Nanobody substitutions against a TIGR01244 family phosphatase

The target is a TIGR01244 family phosphatase from Hyphomicrobiales, possibly a single domain of it. Its site comprises loop residues R36, D38 to E42, G67 to E69, R95 and S96, plus helical A98 and R99.

Target sequence: MDIRQINDEYSVAAQITAEDVKEIKEMGFKSIVCHRPDGEAEGQPEFASVKAEAEKLGLEIRHVPFGAEGVSQDQINAFVDCLDEMPRPMLGYCRSGARSTKIYELTRHIRN

Starting nanobody sequence: EVQLVESGGGLVQAGGSLRLSCVASGIDISNDLLAWYRQPPGNERDWVATIDTGVTKYADSVKGRFTVSRDNAKNTLYLQMNSLEPEDTATYYCWDELVDIWGQGTLVTVSS

Here is the predicted structure of the unmutated complex.
């Protein structure tokens, strides 16, 4: 599993599966946010399958999806709520990790 | 090093067709999430179409007229544009989600 650390509190990854969640917990992550919409590709794990495993293992998880059509202010605000409310360190994921990185960078303009 | 180069734009009469190409170099795009955008003169860049494994999506304004595809052997993304309208006049850009880069754009002008 290819995880890229952005800072002490936030890291990003490409698409994960339910089977990956145990390793994510063992690495010390306390929460997960998925930025990938369901149905983006054939064979894509559904968010619900990852969520079910995360909850079984005691990890907090939320879905803040956005696609190539862009990110709305409402989606940025929802992710800010995740950063404020969910335990750290947090793992964000999407197809490649790029969208999870991009939305994090956008929150800098809101959070100062 | 990594580049996306759009081509195939030009002047076409309403009702006509064009095929745009986006050739990638420095990366293999065969498994990437790819998109086409367009920027009408004096306006913001708008999403047009997205392709991932087995799934394509289209903006409502182009659905049924445009088809996105890729040729992995040529490392090339295509946009087939049929039944062109003056409102389709724009500079068209391709985008690769993994590396978050854009091409230089290719201008499509649709005359009435």
């Amino acid at each position: 599993m290819d995880i890229r650390q952005i800072n002490d509190e936030y890291s990003v990854a490409a698409q994960i599966t339910a089977e990956d969640v145990k390793e994510i917990k063992e690495m010390g992550f306390k929460s997960i946010v998925c930025h990938r919409p369901d149905g983006e590709a054939e064979g894509q794990p559904e968010f619900a399958s990852v969520k079910a495993e995360a909850e079984k293992l005691g990890l907090e998880i939320r879905h803040v999806p956005f696609g190539a059509e862009g990110v709305s202010q409402d989606q940025i605000n929802a992710f800010v709520d995740c950063l404020d409310e969910m335990p750290r360190p947090m793992l964000g994921y999407c197809r490649s990790g790029a969208r999870s990185t991009k939305i994090y960078e956008l929150t800098r303009h809101i959070r100062n | 090093e990594v580049q996306l180069v759009e081509s195939g734009g030009g002047l076409v009469q309403a009702g006509g067709s064009l095929r745009l190409s986006c050739v990638a170099s420095g990366i293999d795009i065969s498994n990437d999430l790819l998109a086409w955008y367009r920027q009408p003169p004096g306006n913001e860049r708008d999403w047009v179409a997205t392709i991932d494994t087995g799934v394509t999506k289209y903006a409502d304004s182009v659905k049924g007229r445009f088809t996105v595809s890729r040729d992995n052997a040529k490392n090339t993304l295509y946009l087939q544009m049929n039944s062109l309208e003056p409102e389709d006049t724009a500079t068209y850009y391709c985008w690769d989600e993994l590396v978050d880069i854009w091409g230089q754009g290719t201008l499509v002008t649709v005359s009435s």

Numbering runs sequentially along each chain, and substitutions always refer to the nanobody. Every structure and binding effect here is computed, and none is measured. Each variant is built on the running best, initially the starting nanobody, and compared with it.

If I introduce D52Q, does predicted binding go down? Yes, it drops. In CDR2, D52 forms salt bridges with target R36 and R95 and packs against A41 and R95, though it lies near the like-charged target E40. Glutamine yields no reliable pose, suggesting that the arginine pairing outweighs that repulsion.

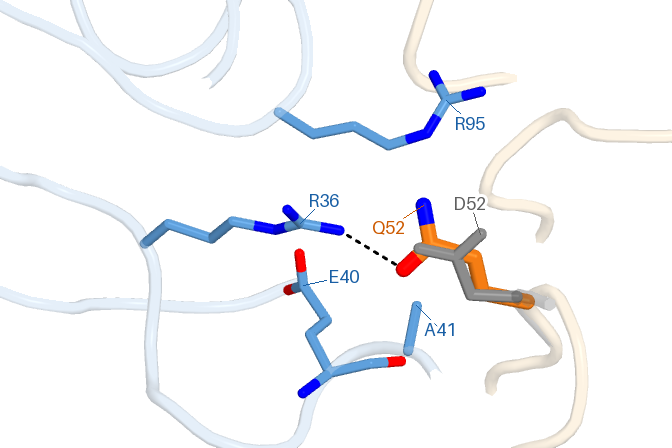
D52Q beside target R36, E40, A41 and R95, with the old side chain gray, the new one orange and target residues blue. Each close-up shows one of several predicted models, with close polar atoms joined by dashes; the text counts only contacts that most of the models share.

Does K57T/W95L reduce predicted binding? Yes, sharply. The binder's K57 in CDR2 only grazes target G39 and E40, while its W95 in CDR3 rests against target A68. The variant cannot be placed with confidence. Losing a positive charge or a broad aromatic surface could each matter, but the pair does not separate them.

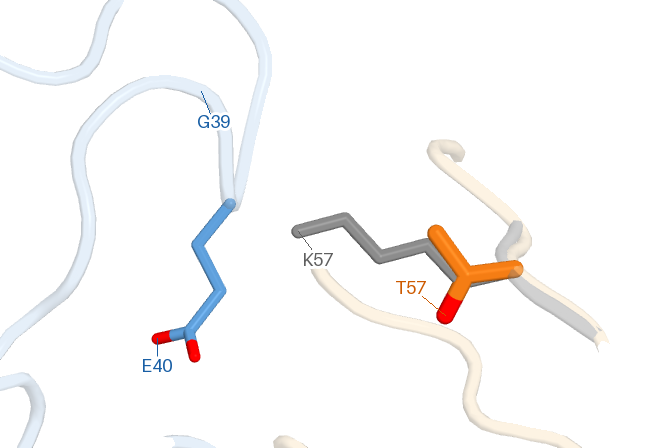
K57T overlaid on the earlier pose, near target G39 and E40.

Which direction does modelled binding move with D32E/D100Y? Downward. The binder's D32 in CDR1 and D100 in CDR3 make only glancing contact with target R95 and K102, respectively. No dependable pose emerges, and such faint contacts do little to explain why.

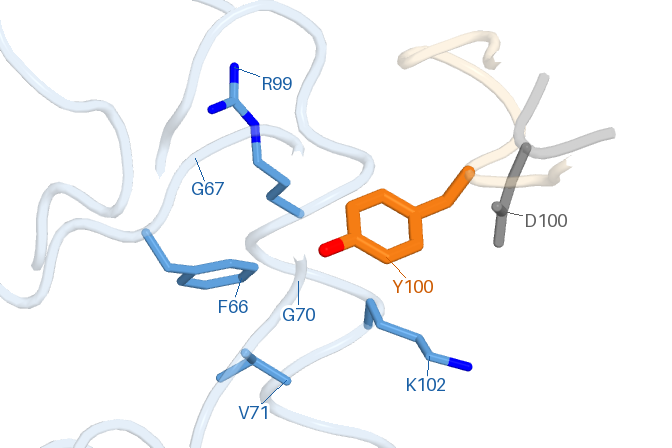
D100Y with target F66, G67, G70, V71, R99 and K102.

Is the E97Q variant predicted to be a stronger or weaker binder than the running best? Much weaker. In CDR3, E97 hydrogen-bonds to target S96 and forms a salt bridge with target R99. Glutamine has nearly the same shape but no charge, and its placement is uncertain. This arginine-rich patch probably favors an acid.

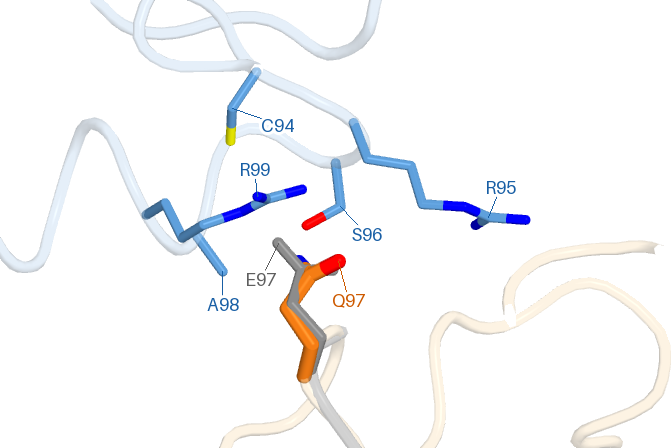
E97Q overlaid on the earlier pose, with target C94, R95, S96, A98 and R99.

Is L33P/E97D likely to strengthen binding? No, it is predicted to weaken it greatly, leaving no convincing pose. The binder's L33 in CDR1 packs against target E40 and R95, and proline could reduce that packing or distort the backbone. Aspartate keeps the charge at binder position 97 with less reach. Neither substitution can be blamed individually.

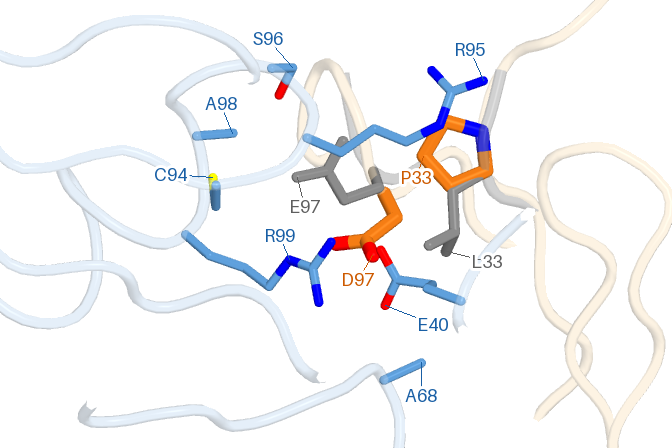
L33P/E97D overlaid on the earlier pose, with target E40, A68, R95, S96, R99 and neighbors.

So if I introduce L33W, does predicted binding go down? No, it goes up. Tryptophan keeps leucine's contacts with target E40 and R95 and adds G67, A68 and R99. Meanwhile, the binder's D52 stops packing against R95, and its E97 loses the salt bridge to R99. The broad ring seems to repay those losses by spanning several parts of the site. This variant becomes the running best.

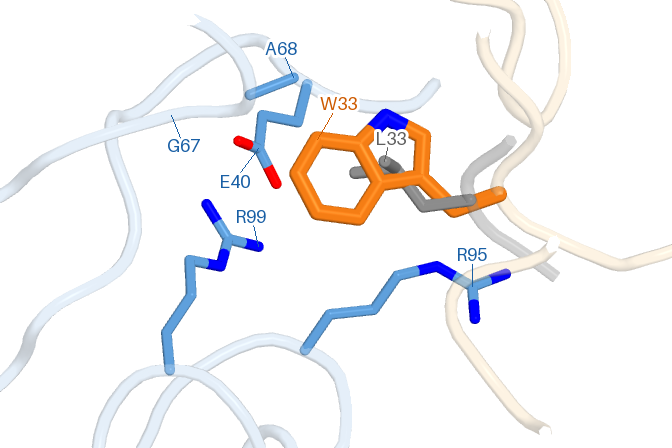
L33W among target E40, G67, A68, R95 and R99.

Does T53I reduce predicted binding? No, binding holds about level. This CDR2 residue hydrogen-bonds to target E42 backbone to backbone, and isoleucine preserves the bond, which likely explains the tolerance. The running best keeps T53.

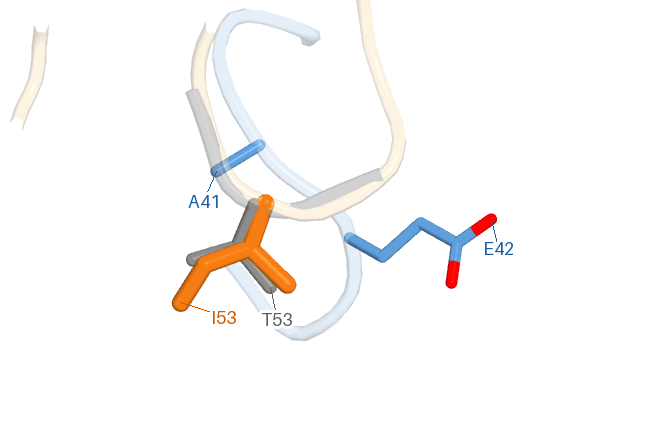
T53I beside target A41 and E42.

Which direction does predicted binding move with D52R? Steeply downward. The aspartate that pairs with target R36 and R95 becomes a long, positive side chain, and no trustworthy pose results. Repulsion from those arginines plausibly outweighs any attraction to target E40.

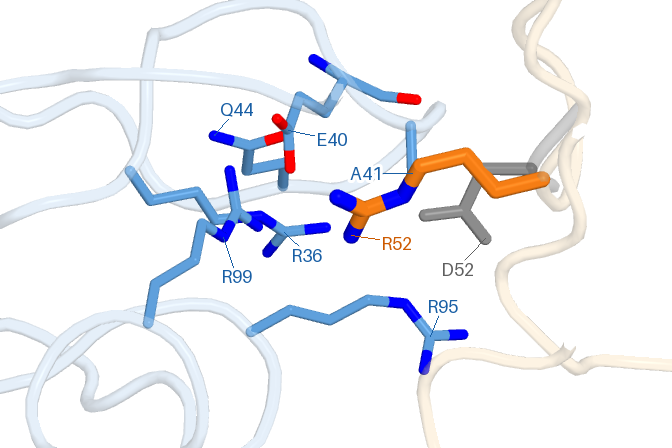
D52R overlaid on the earlier pose, with target R36, E40, A41, Q44, R95 and R99.

Is the G54Y variant stronger or weaker than the running best? Far weaker, by prediction. The binder's G54 in CDR2 just brushes target E42, and with tyrosine the complex is no longer modelled confidently. The loop may need glycine's flexibility or small size to hold the neighboring backbone bond.

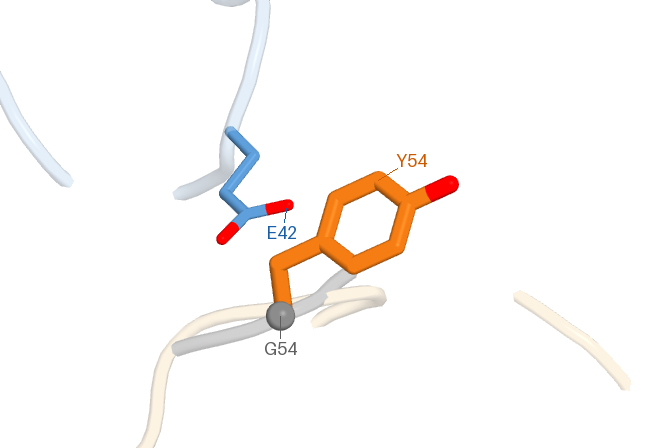
G54Y overlaid on the earlier pose, near target E42.

Is N31D/T50L likely to strengthen binding? No, a large loss is predicted. The binder's N31 in CDR1 makes a backbone hydrogen bond with target R95, and its T50 in CDR2 hardly meets target A68. No firm pose is found. A backbone bond could in principle survive substitution, so the contacts leave the cause open.

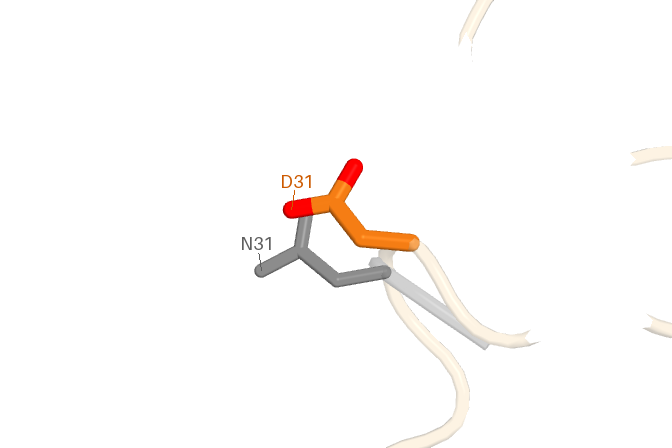
N31D, with no target residue close enough to be drawn.

If I introduce E97D/L98K, does predicted binding go down? No, it rises substantially. In CDR3, aspartate retains glutamate's hydrogen bond to target S96. The binder's L98 has no steady target contact, and lysine there only skims S96. These contacts do not explain so large a gain, and neither substitution can take sole credit. The earlier loss with L33P/E97D evidently does not rule out aspartate in a different setting. Both substitutions join W33 in the running best.

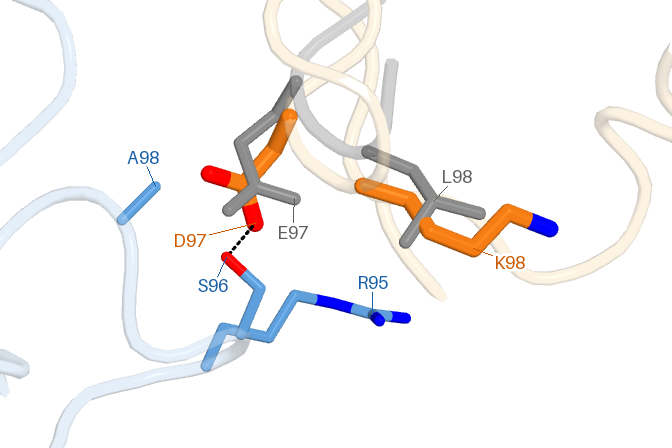
E97D/L98K beside target R95, S96 and A98.

Does D52R reduce predicted binding in this updated background? Yes, heavily. The binder's D52 still bridges target R36 and R95 and packs against A41, and arginine again leaves the pose unresolved. The CDR3 changes apparently cannot compensate for reversing this charge.

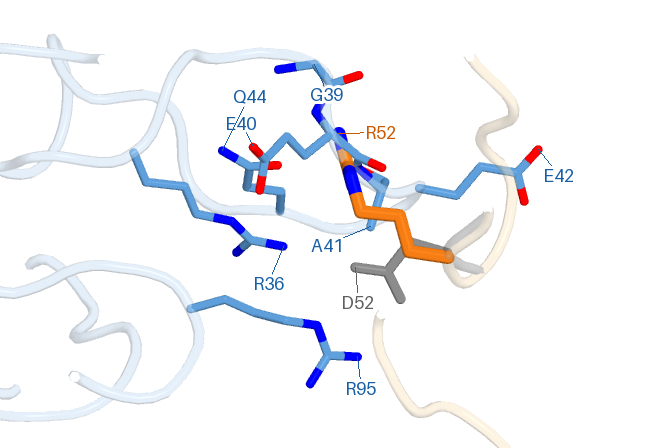
D52R overlaid on the earlier pose, with target R36, G39 to E42, Q44 and R95.

Which direction does computed binding move with D52N/D97Q? Far downward, with no credible pose. Both binder acids become neutral amides, one facing target R36 and R95, the other S96. Amides can hydrogen-bond but cannot form salt bridges. The result fits the earlier losses on neutralizing each position, though their shares here are unknown.

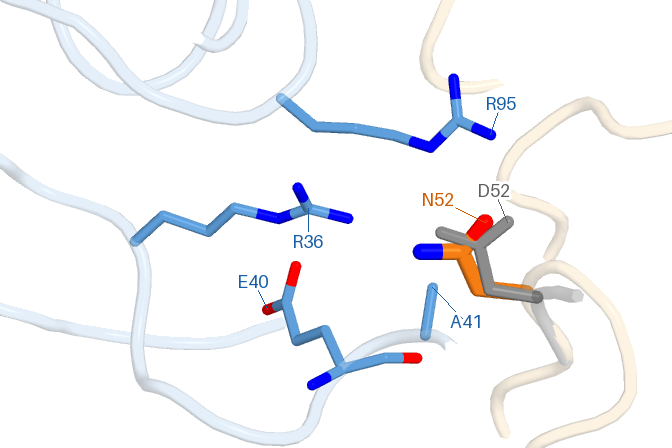
D52N overlaid on the earlier pose, with target R36, E40, A41 and R95.

Is the T53A/G54M variant expected to bind more strongly or weakly than the running best? Much more weakly. Both CDR2 residues lie by target E42, and the variant has no well-defined placement. Since binder position 53 tolerates isoleucine and 54 fares badly with tyrosine, losing glycine is the likelier cause, although alanine is not tested alone.

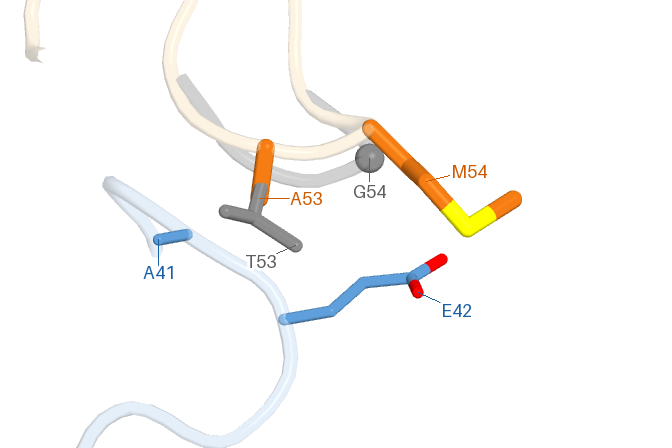
T53A/G54M overlaid on the earlier pose, near target A41 and E42.

Is D52Y/V55I likely to strengthen binding? No, the prediction is a steep decline, without a reliable pose. Tyrosine removes the charge that pairs with target R36 and R95, while isoleucine enlarges a CDR2 valine resting against target E40 and A41. The lost acid fits the other results at binder position 52, but the effect of V55I remains unknown.

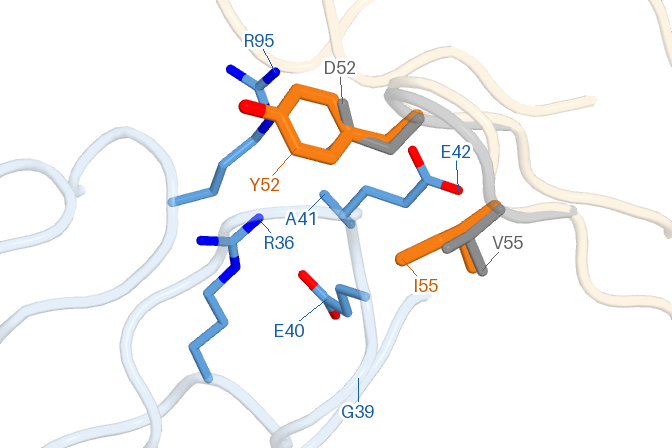
D52Y/V55I overlaid on the earlier pose, with target R36, G39 to E42 and R95.

So if I introduce D97L, does predicted binding go down? Yes, it drops a long way, and the pose becomes uncertain. Leucine's side chain can neither hydrogen-bond to target S96 nor complement the nearby arginines. Given that glutamine also fares badly here, the negative charge probably matters as well as the hydrogen bond.

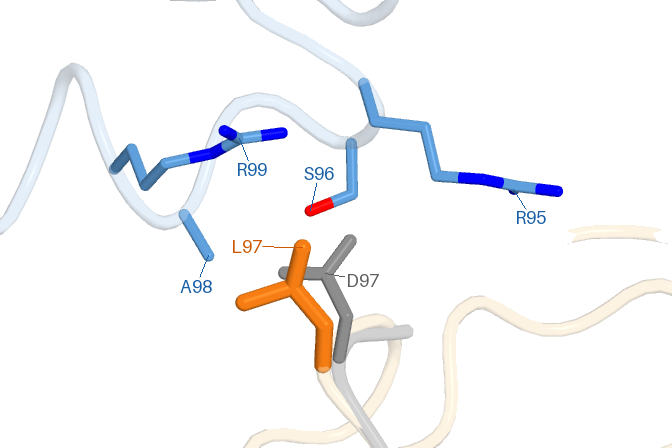
D97L overlaid on the earlier pose, with target R95, S96, A98 and R99.

The best design overall carries L33W/E97D/L98K. It is predicted to bind far better than the starting nanobody, with moderate confidence in its modelled interface.

Final nanobody sequence: EVQLVESGGGLVQAGGSLRLSCVASGIDISNDWLAWYRQPPGNERDWVATIDTGVTKYADSVKGRFTVSRDNAKNTLYLQMNSLEPEDTATYYCWDDKVDIWGQGTLVTVSS

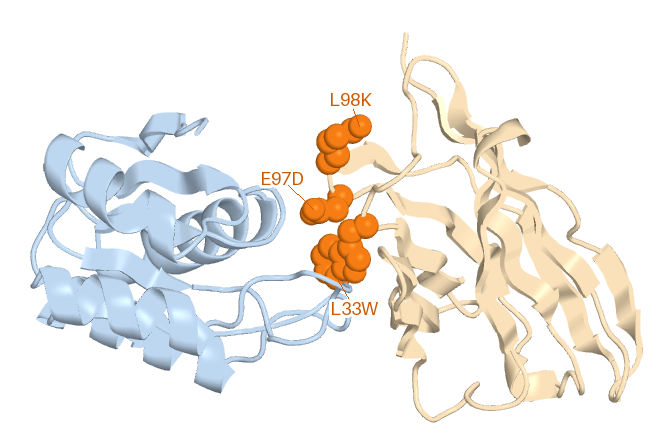
The final complex, with the target pale blue, the binder pale orange and side chains that differ from the start as orange spheres.

What does this target want from a binder? The predictions favor aspartate at binder position 52, paired with target R36 and R95, and an acid at 97, hydrogen-bonded to target S96, best as D97 together with K98. They also favor a broad tryptophan at 33, lying across target E40, G67, A68, R95 and R99.

Around these, the binder's N31 and T53 make backbone hydrogen bonds with target R95 and E42, and position 53 also accepts isoleucine. Its V55 packs against target E40 and A41. Framework Y37 hydrogen-bonds to the backbone of target A68, and W47 lies against A68 and E69, though neither framework residue is varied.

The predictions argue against neutralizing either key acid, reversing the charge at 52, or putting bulk in place of G54. Paired substitutions that remove the binder's W95 or introduce proline at 33 also fare badly, with the individual causes unsettled.